Biochemist: How does a small helical binder grip a site made mostly of loops, where acidic side chains sit among prolines and histidines? The target is a DUF4399 domain-containing protein from Pseudomonadota.

Its sequence: MTRRLALTLSGALFGALLTLPAAAADRTKAPEGARVYIISPADGAVVSSPVTVLFGAEGIGVAPAGVDKPKTGHHHLIIDADVPPLDEPIPSDAHHRHFGGGQTQATIDLPPGKHRLFLMMGDMNHMPFDPPVMSQPITITVK

The starting 71-residue minibinder: QSAEERERRLRRLVEEHLDEFKEFADEMGDPRLDIAVRALERFLAGRLGYSDAHLEFQYLLFKMRKARAAQ

Predicted structure:
Amino acid sequence: MTRRLALTLSGALFGALLTLPAAAADRTKAPEGARVYIISPADGAVVSSPVTVLFGAEGIGVAPAGVDKPKTGHHHLIIDADVPPLDEPIPSDAHHRHFGGGQTQATIDLPPGKHRLFLMMGDMNHMPFDPPVMSQPITITVK
Amino acid sequence: QSAEERERRLRRLVEEHLDEFKEFADEMGDPRLDIAVRALERFLAGRLGYSDAHLEFQYLLFKMRKARAAQ
Repeated sequence: MTRRLALTLSGALFGALLTLPAAAADRTKAPEGARVYIISPADGAVVSSPVTVLFGAEGIGVAPAGVDKPKTGHHHLIIDADVPPLDEPIPSDAHHRHFGGGQTQATIDLPPGKHRLFLMMGDMNHMPFDPPVMSQPITITVK
Repeated sequence: QSAEERERRLRRLVEEHLDEFKEFADEMGDPRLDIAVRALERFLAGRLGYSDAHLEFQYLLFKMRKARAAQ
């Protein structure tokens, strides 16, 4: 770790950070019995791009990001990547697709070849639950 | 809290703090933070939706707090 990190947090910048919503300092507890799963495609499926992925949820409600409602979350789809760090917001990039509108399905473009997919629920602030609420992975082949 | 009220609140927060986020991203030298800052700029320009902007905002806030705590 470099000492330059201390120099970037002036008193004014520090004060502004104290007034902003905290990124989840304590992780949200997963509702008892919460689970998510990929309804479609099936594991082992051979599909064409674009791929329509149907998201399932049990024991947890689906709400848009930023909605403060107990026992709810929104889906993130993880593509060709490992389980992300559980103590920070779930990434958003080509390998981590964010469905913060509360969508329960999406149509995505994937290049030809094998892809490994799984779902992870984010809480209102995009943090994984404690314990994480994530699906079993599937592997599909895109023609 | 309506979807419109959440978006207005986020827009104001981004407008108030964007320069601070840019300074932080520049000092850290992490390309991922630059991506987050550019996403917030797209949001202010009406070219990115609320939920993705909210994610990038929370990501920047988290990284700034984590960098401070590492003192």

Structural biologist: It has to satisfy polar groups while covering scattered nonpolar surface. All structures and binding changes here are computed predictions, not measurements. Each trial makes swaps in the reference, the best binder so far, and is judged against it.

Biochemist: What do Arg32Glu in helix 2 and Phe62Lys and Lys66Arg in helix 3 do together?

Structural biologist: The modelled interaction gets much weaker, with no reliable placement of the binder. In the reference, its Phe62 lies against the target's Ala23, Asp87, Glu88 and Pro89, its Lys66 forms a salt bridge with target Glu88, and its Arg32 grazes target Ser92. No single swap can be blamed.

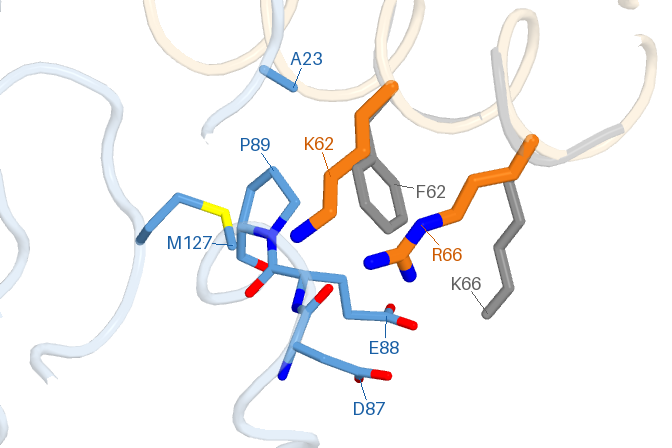
Phe62Lys and Lys66Arg overlaid on the reference near target Asp87, Glu88 and Pro89, with old side chains gray, new ones orange and target residues blue. In every panel, a dashed line is a polar contact in that particular model; the text follows the consensus of the predictions, so the two can differ.

Biochemist: And His17Asp, Phe62His and Arg68Ile?

Structural biologist: Predicted binding is about the same. Binder His62 keeps target Glu88 and Pro89, while Asp17, in helix 1, gains a hydrogen bond to target Ser10. Position 68 gives up packing against target Leu9, so gains and losses may cancel.

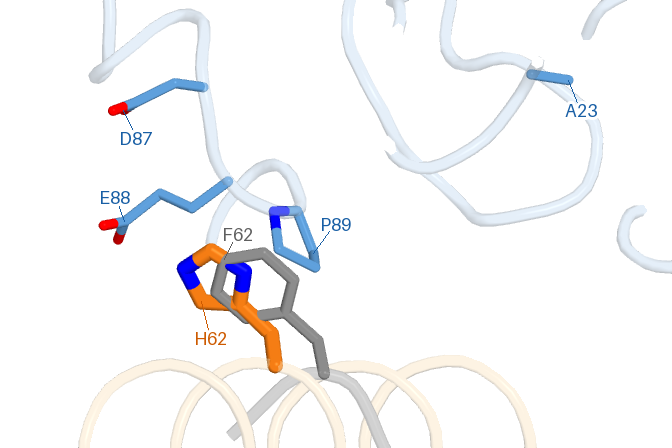
Phe62His beside target Ala23, Asp87, Glu88 and Pro89.

Biochemist: What about Ala70Arg, at the end of helix 3?

Structural biologist: The modelled interaction holds level. The binder shifts, but neither side chain makes a lasting target contact.

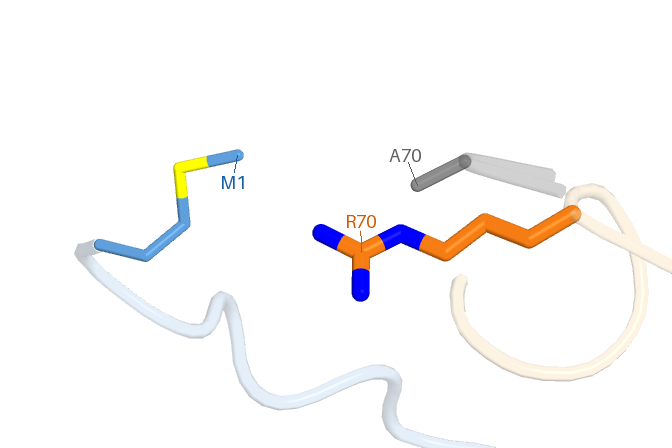
Ala70Arg with target Met1.

Biochemist: Suppose we combine His17Tyr, Gln58Ile and Phe62Asp.

Structural biologist: That greatly weakens the modelled interaction and leaves the binding geometry uncertain. The binder's original Gln58 rests on target His126. Aspartate at 62 would face the target's acidic Asp87 and Glu88, so repulsion is plausible, though this trial doesn't isolate it.

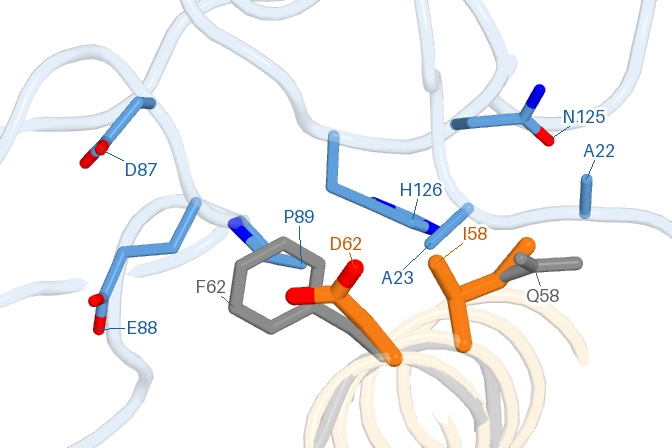
Phe62Asp and Gln58Ile overlaid on the reference near target Asp87, Glu88 and His126.

Biochemist: How do Ser51His, Asp52Phe and Ala67Ser fare, all in helix 3?

Structural biologist: The modelled interaction is far weaker, and no convincing complex emerges. In the reference, Ser51 sits against target Gly100 and Asp52 hydrogen-bonds to target His98, while Ala67 only brushes the target. Two rings may crowd that spot, and phenylalanine's side chain cannot make the hydrogen bond.

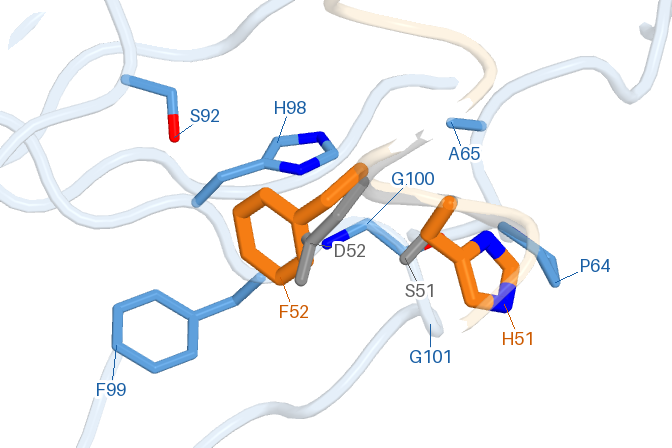
Ser51His and Asp52Phe overlaid on the reference near target His98 and Gly100.

Biochemist: And Arg65Leu, in the same helix?

Structural biologist: Predicted strength hardly moves. Arginine touches target Ala22 and leucine touches target Ala23, suggesting that the charge is dispensable here.

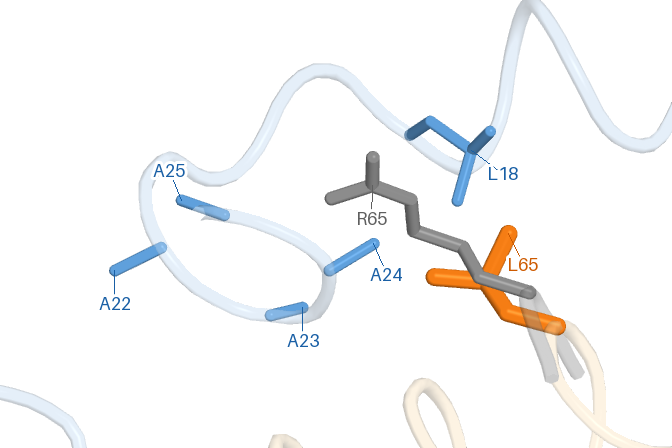
Arg65Leu beside target Ala22 and Ala23.

Biochemist: What does reversing a charge with Arg9Glu do?

Structural biologist: It leaves the modelled interaction essentially unchanged. Neither residue at this helix 1 position consistently reaches the target.

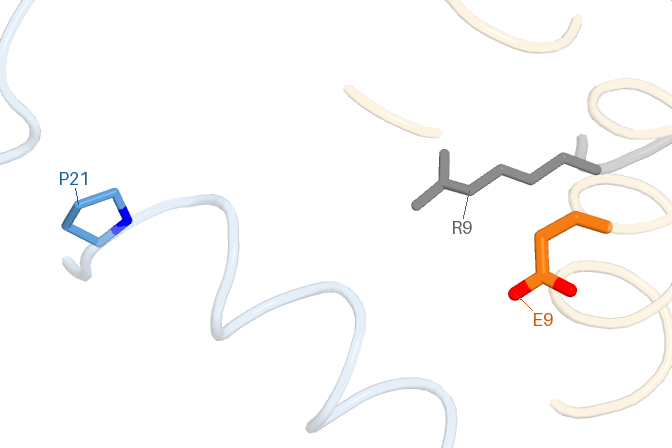
Arg9Glu with target Pro21.

Biochemist: And Leu55Pro, within helix 3?

Structural biologist: The modelled interaction gets weaker, with no dependable pose. The leucine nestles among target Ser92, His98 and His126, and makes a backbone hydrogen bond with that last histidine. Proline is shorter and lacks an amide hydrogen, so it probably disturbs both packing and helix.

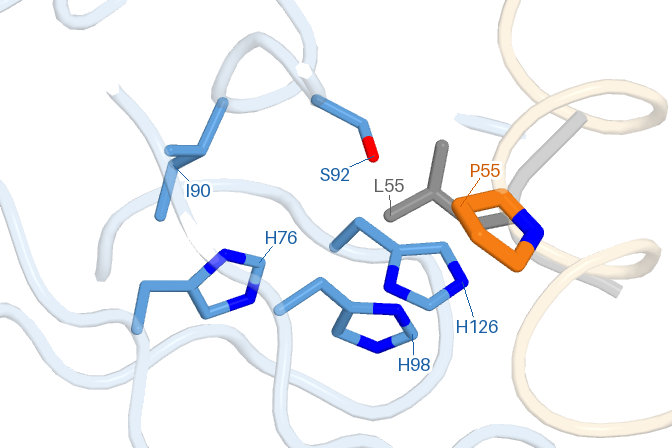
Leu55Pro among target Ser92, His98 and His126.

Biochemist: What happens with Phe62Val?

Structural biologist: The modelled interaction gets much stronger, and this becomes the reference. Valine keeps target Glu88 and Pro89 while releasing target Ala23 and Asp87. Elsewhere, binder Tyr50, His54 and Phe57 gain packing against target Gly66, His126 and Pro21, respectively. A compact nonpolar group may let the whole helix settle better than a ring does.

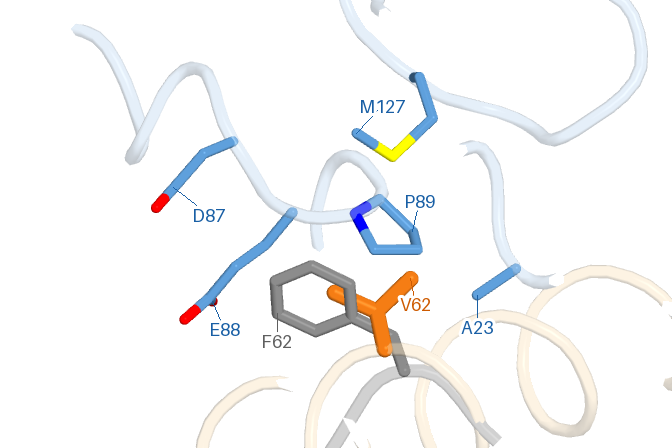
Phe62Val beside target Ala23, Asp87, Glu88 and Pro89.

Biochemist: And Val62Ser from there?

Structural biologist: That makes the modelled interaction much weaker. Serine retains target Pro89 but loses target Glu88, and binder His54 stops packing against target His126. Smallness alone seems insufficient, and valine's methyl groups probably fill space that serine cannot.

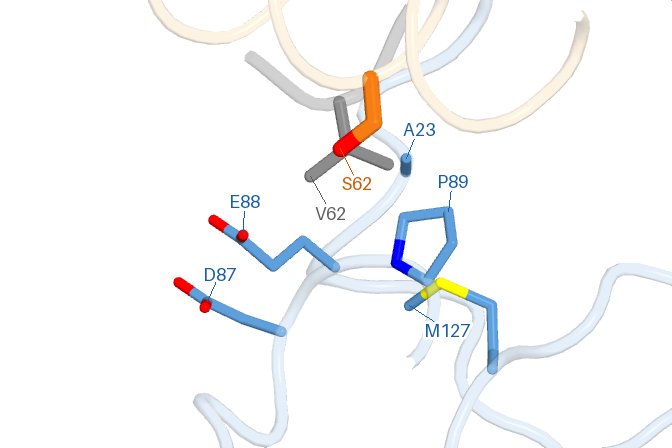
Val62Ser beside target Glu88 and Pro89.

Biochemist: What about Tyr50Ile, Phe57Val and Lys63Arg, along helix 3?

Structural biologist: Together they weaken the modelled interaction. The smaller side chains at 50 and 57 lose target Gly66 and Pro21, and arginine only skims target Glu88, where the lysine forms a salt bridge. New contacts, including a hydrogen bond from binder Asp52 to target Ser92, apparently don't compensate.

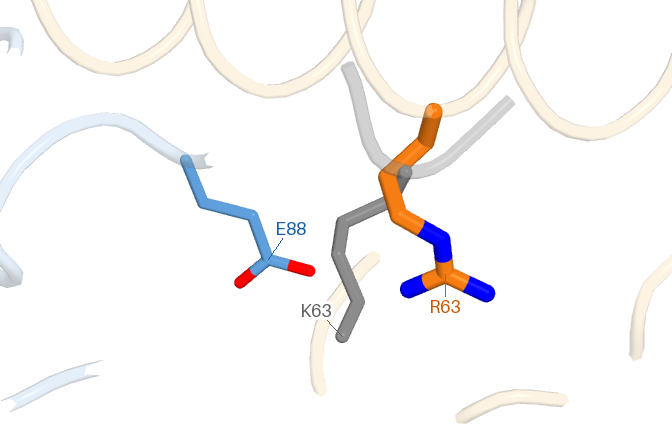
Lys63Arg beside target Glu88.

Biochemist: How does Gln58Arg do?

Structural biologist: There is no clear change in predicted binding. Both side chains lie against target Asn125 and His126, so either long polar residue seems to serve.

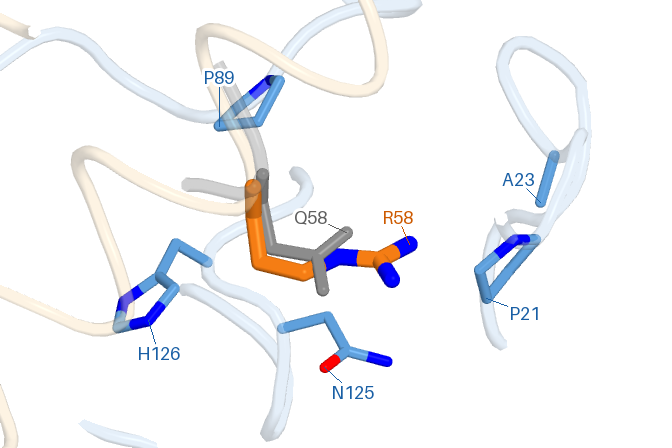
Gln58Arg beside target Asn125 and His126.

Biochemist: And Leu55Phe, Glu56Gln and Met64Gln?

Structural biologist: The modelled interaction weakens sharply. Phenylalanine reaches target Pro89, Ile90 and Pro91 but leaves target His98. The binder shifts, and its Asp52 loses the hydrogen bond to that histidine. Its positions 56 and 64 have little or no contact either way, so I suspect the ring's bulk, without proof.

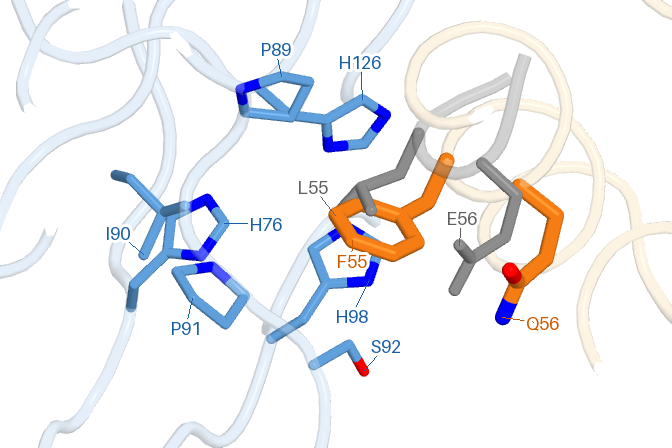
Leu55Phe and Glu56Gln near target Pro91, Ser92, His98 and His126.

Biochemist: What comes of His17Leu, Phe24Leu and Met64Leu?

Structural biologist: A weaker modelled interaction. Binder position 17 trades target Leu20 for target Phe14, and the pose moves, costing binder Tyr50, His54 and Phe57 their packing. Positions 24 and 64, in helices 1 and 3, have no stable target contact, so any effect of theirs may pass through the binder's fold.

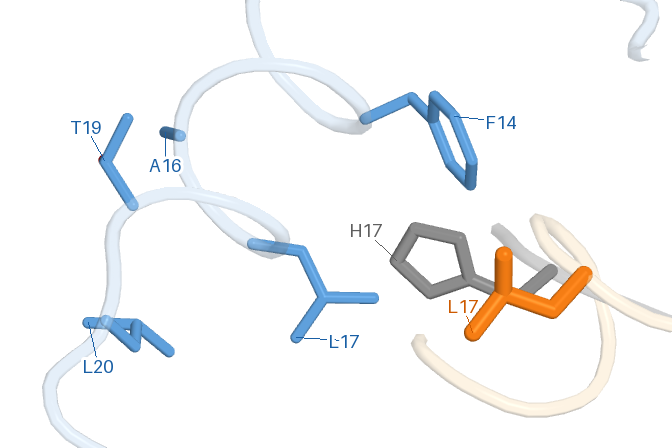
His17Leu near target Phe14 and Leu20.

Biochemist: And Arg9Glu, Ile35Gln and Gln58Arg together?

Structural biologist: The modelled interaction strengthens, and all three enter the reference. Unlike isoleucine, Gln35 in helix 2 hydrogen-bonds to the backbone of target Ser92, and binder Arg32 joins it as the pose shifts. Binder Arg58 adds a hydrogen bond to the backbone of target Ala24, while binder His17, Tyr50 and Phe57 lose their packing. Arg9Glu and Gln58Arg are each neutral in earlier trials, which points toward Ile35Gln, but the combination may matter.

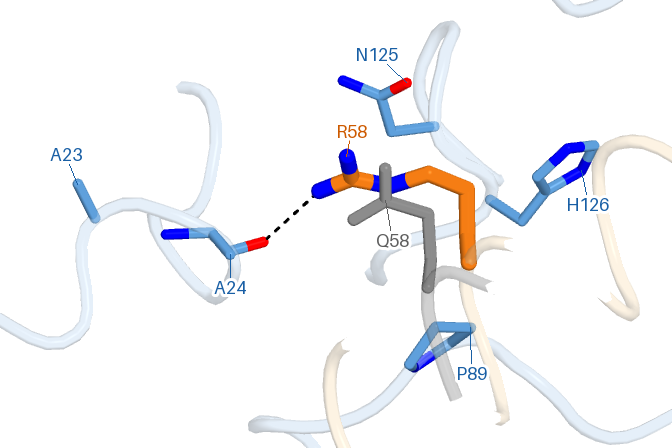
Gln58Arg with target Ala24, Asn125 and His126.

Biochemist: What about Asp30Ser, in the loop before helix 2?

Structural biologist: Predicted binding gets weaker. Neither residue holds on to the target, yet binder Gln35 loses its hydrogen bond to target Ser92. Aspartate often stabilizes the start of a helix, so it may help position helix 2.

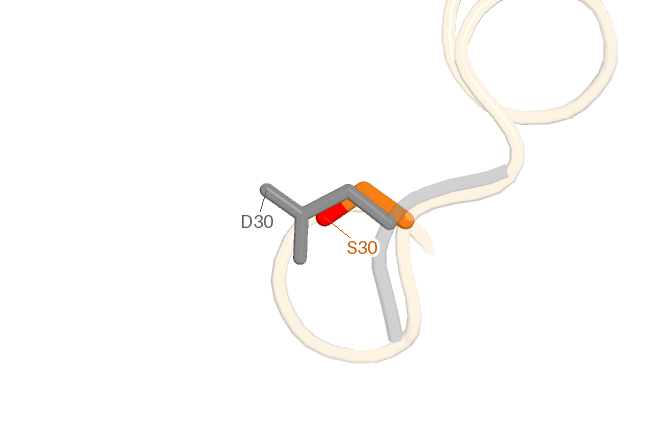
Asp30Ser, with no target residue near enough to draw.

Biochemist: And Arg47Glu, in the loop before helix 3?

Structural biologist: The modelled interaction stays much as it is, and so the reference stands. Neither side chain engages the target steadily.

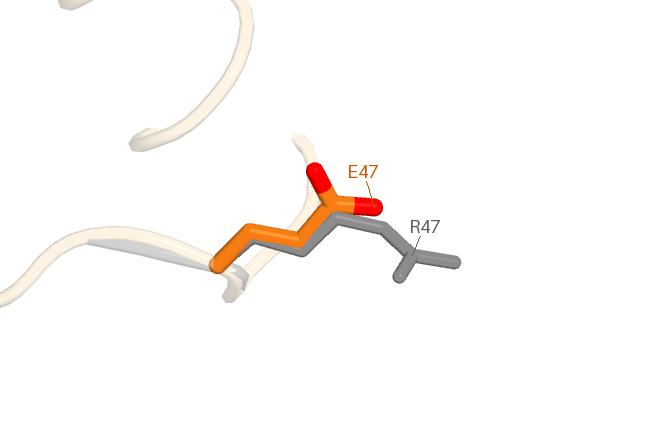
Arg47Glu, with no target residue within drawing range.

Biochemist: Which design comes out best overall?

Structural biologist: The one carrying Arg9Glu, Ile35Gln, Gln58Arg and Phe62Val. Its modelled interaction is far stronger than the starting design's, and its interface is predicted with confidence.

Its sequence: QSAEERERELRRLVEEHLDEFKEFADEMGDPRLDQAVRALERFLAGRLGYSDAHLEFRYLLVKMRKARAAQ

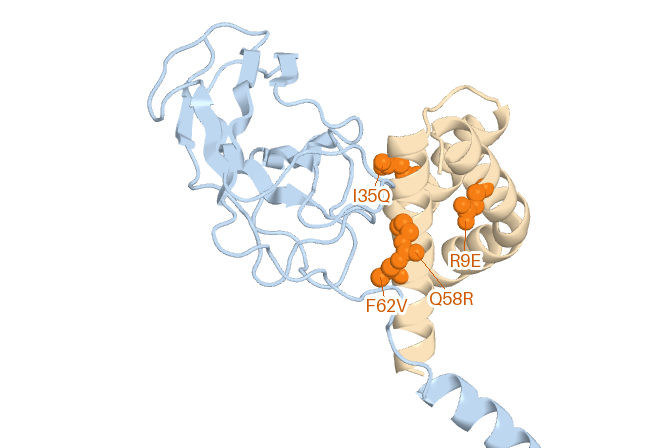
The final complex, with the target pale blue, the binder pale orange and side chains that differ from the start as orange spheres.

Biochemist: So what does this target want from a binder?

Structural biologist: The predictions favor an interface carried by helix 3, with modestly sized nonpolar side chains: leucine at 55 among target Ser92, His98 and His126, and valine at 62 against target Pro89. Around them, the best model has a small Ser51 against target Gly100, Tyr59 on target Pro91, and hydrogen bonds from binder Asp52, His54 and Arg58 to the target's His98, His126 and Ala24 backbone. Lysines at 63 and 66 meet the target's acidic Asp87 and Glu88 patch. From helix 2, Arg32 and Gln35 offer hydrogen bonds to the target's Ser92 backbone, perhaps supported by binder Asp30.

The predictions disfavor proline at binder position 55, serine at 30, and serine or phenylalanine in place of valine at 62. Less certainly, because those swaps come in groups, they also argue against a charge at 62 and bulky rings at 51, 52 or 55.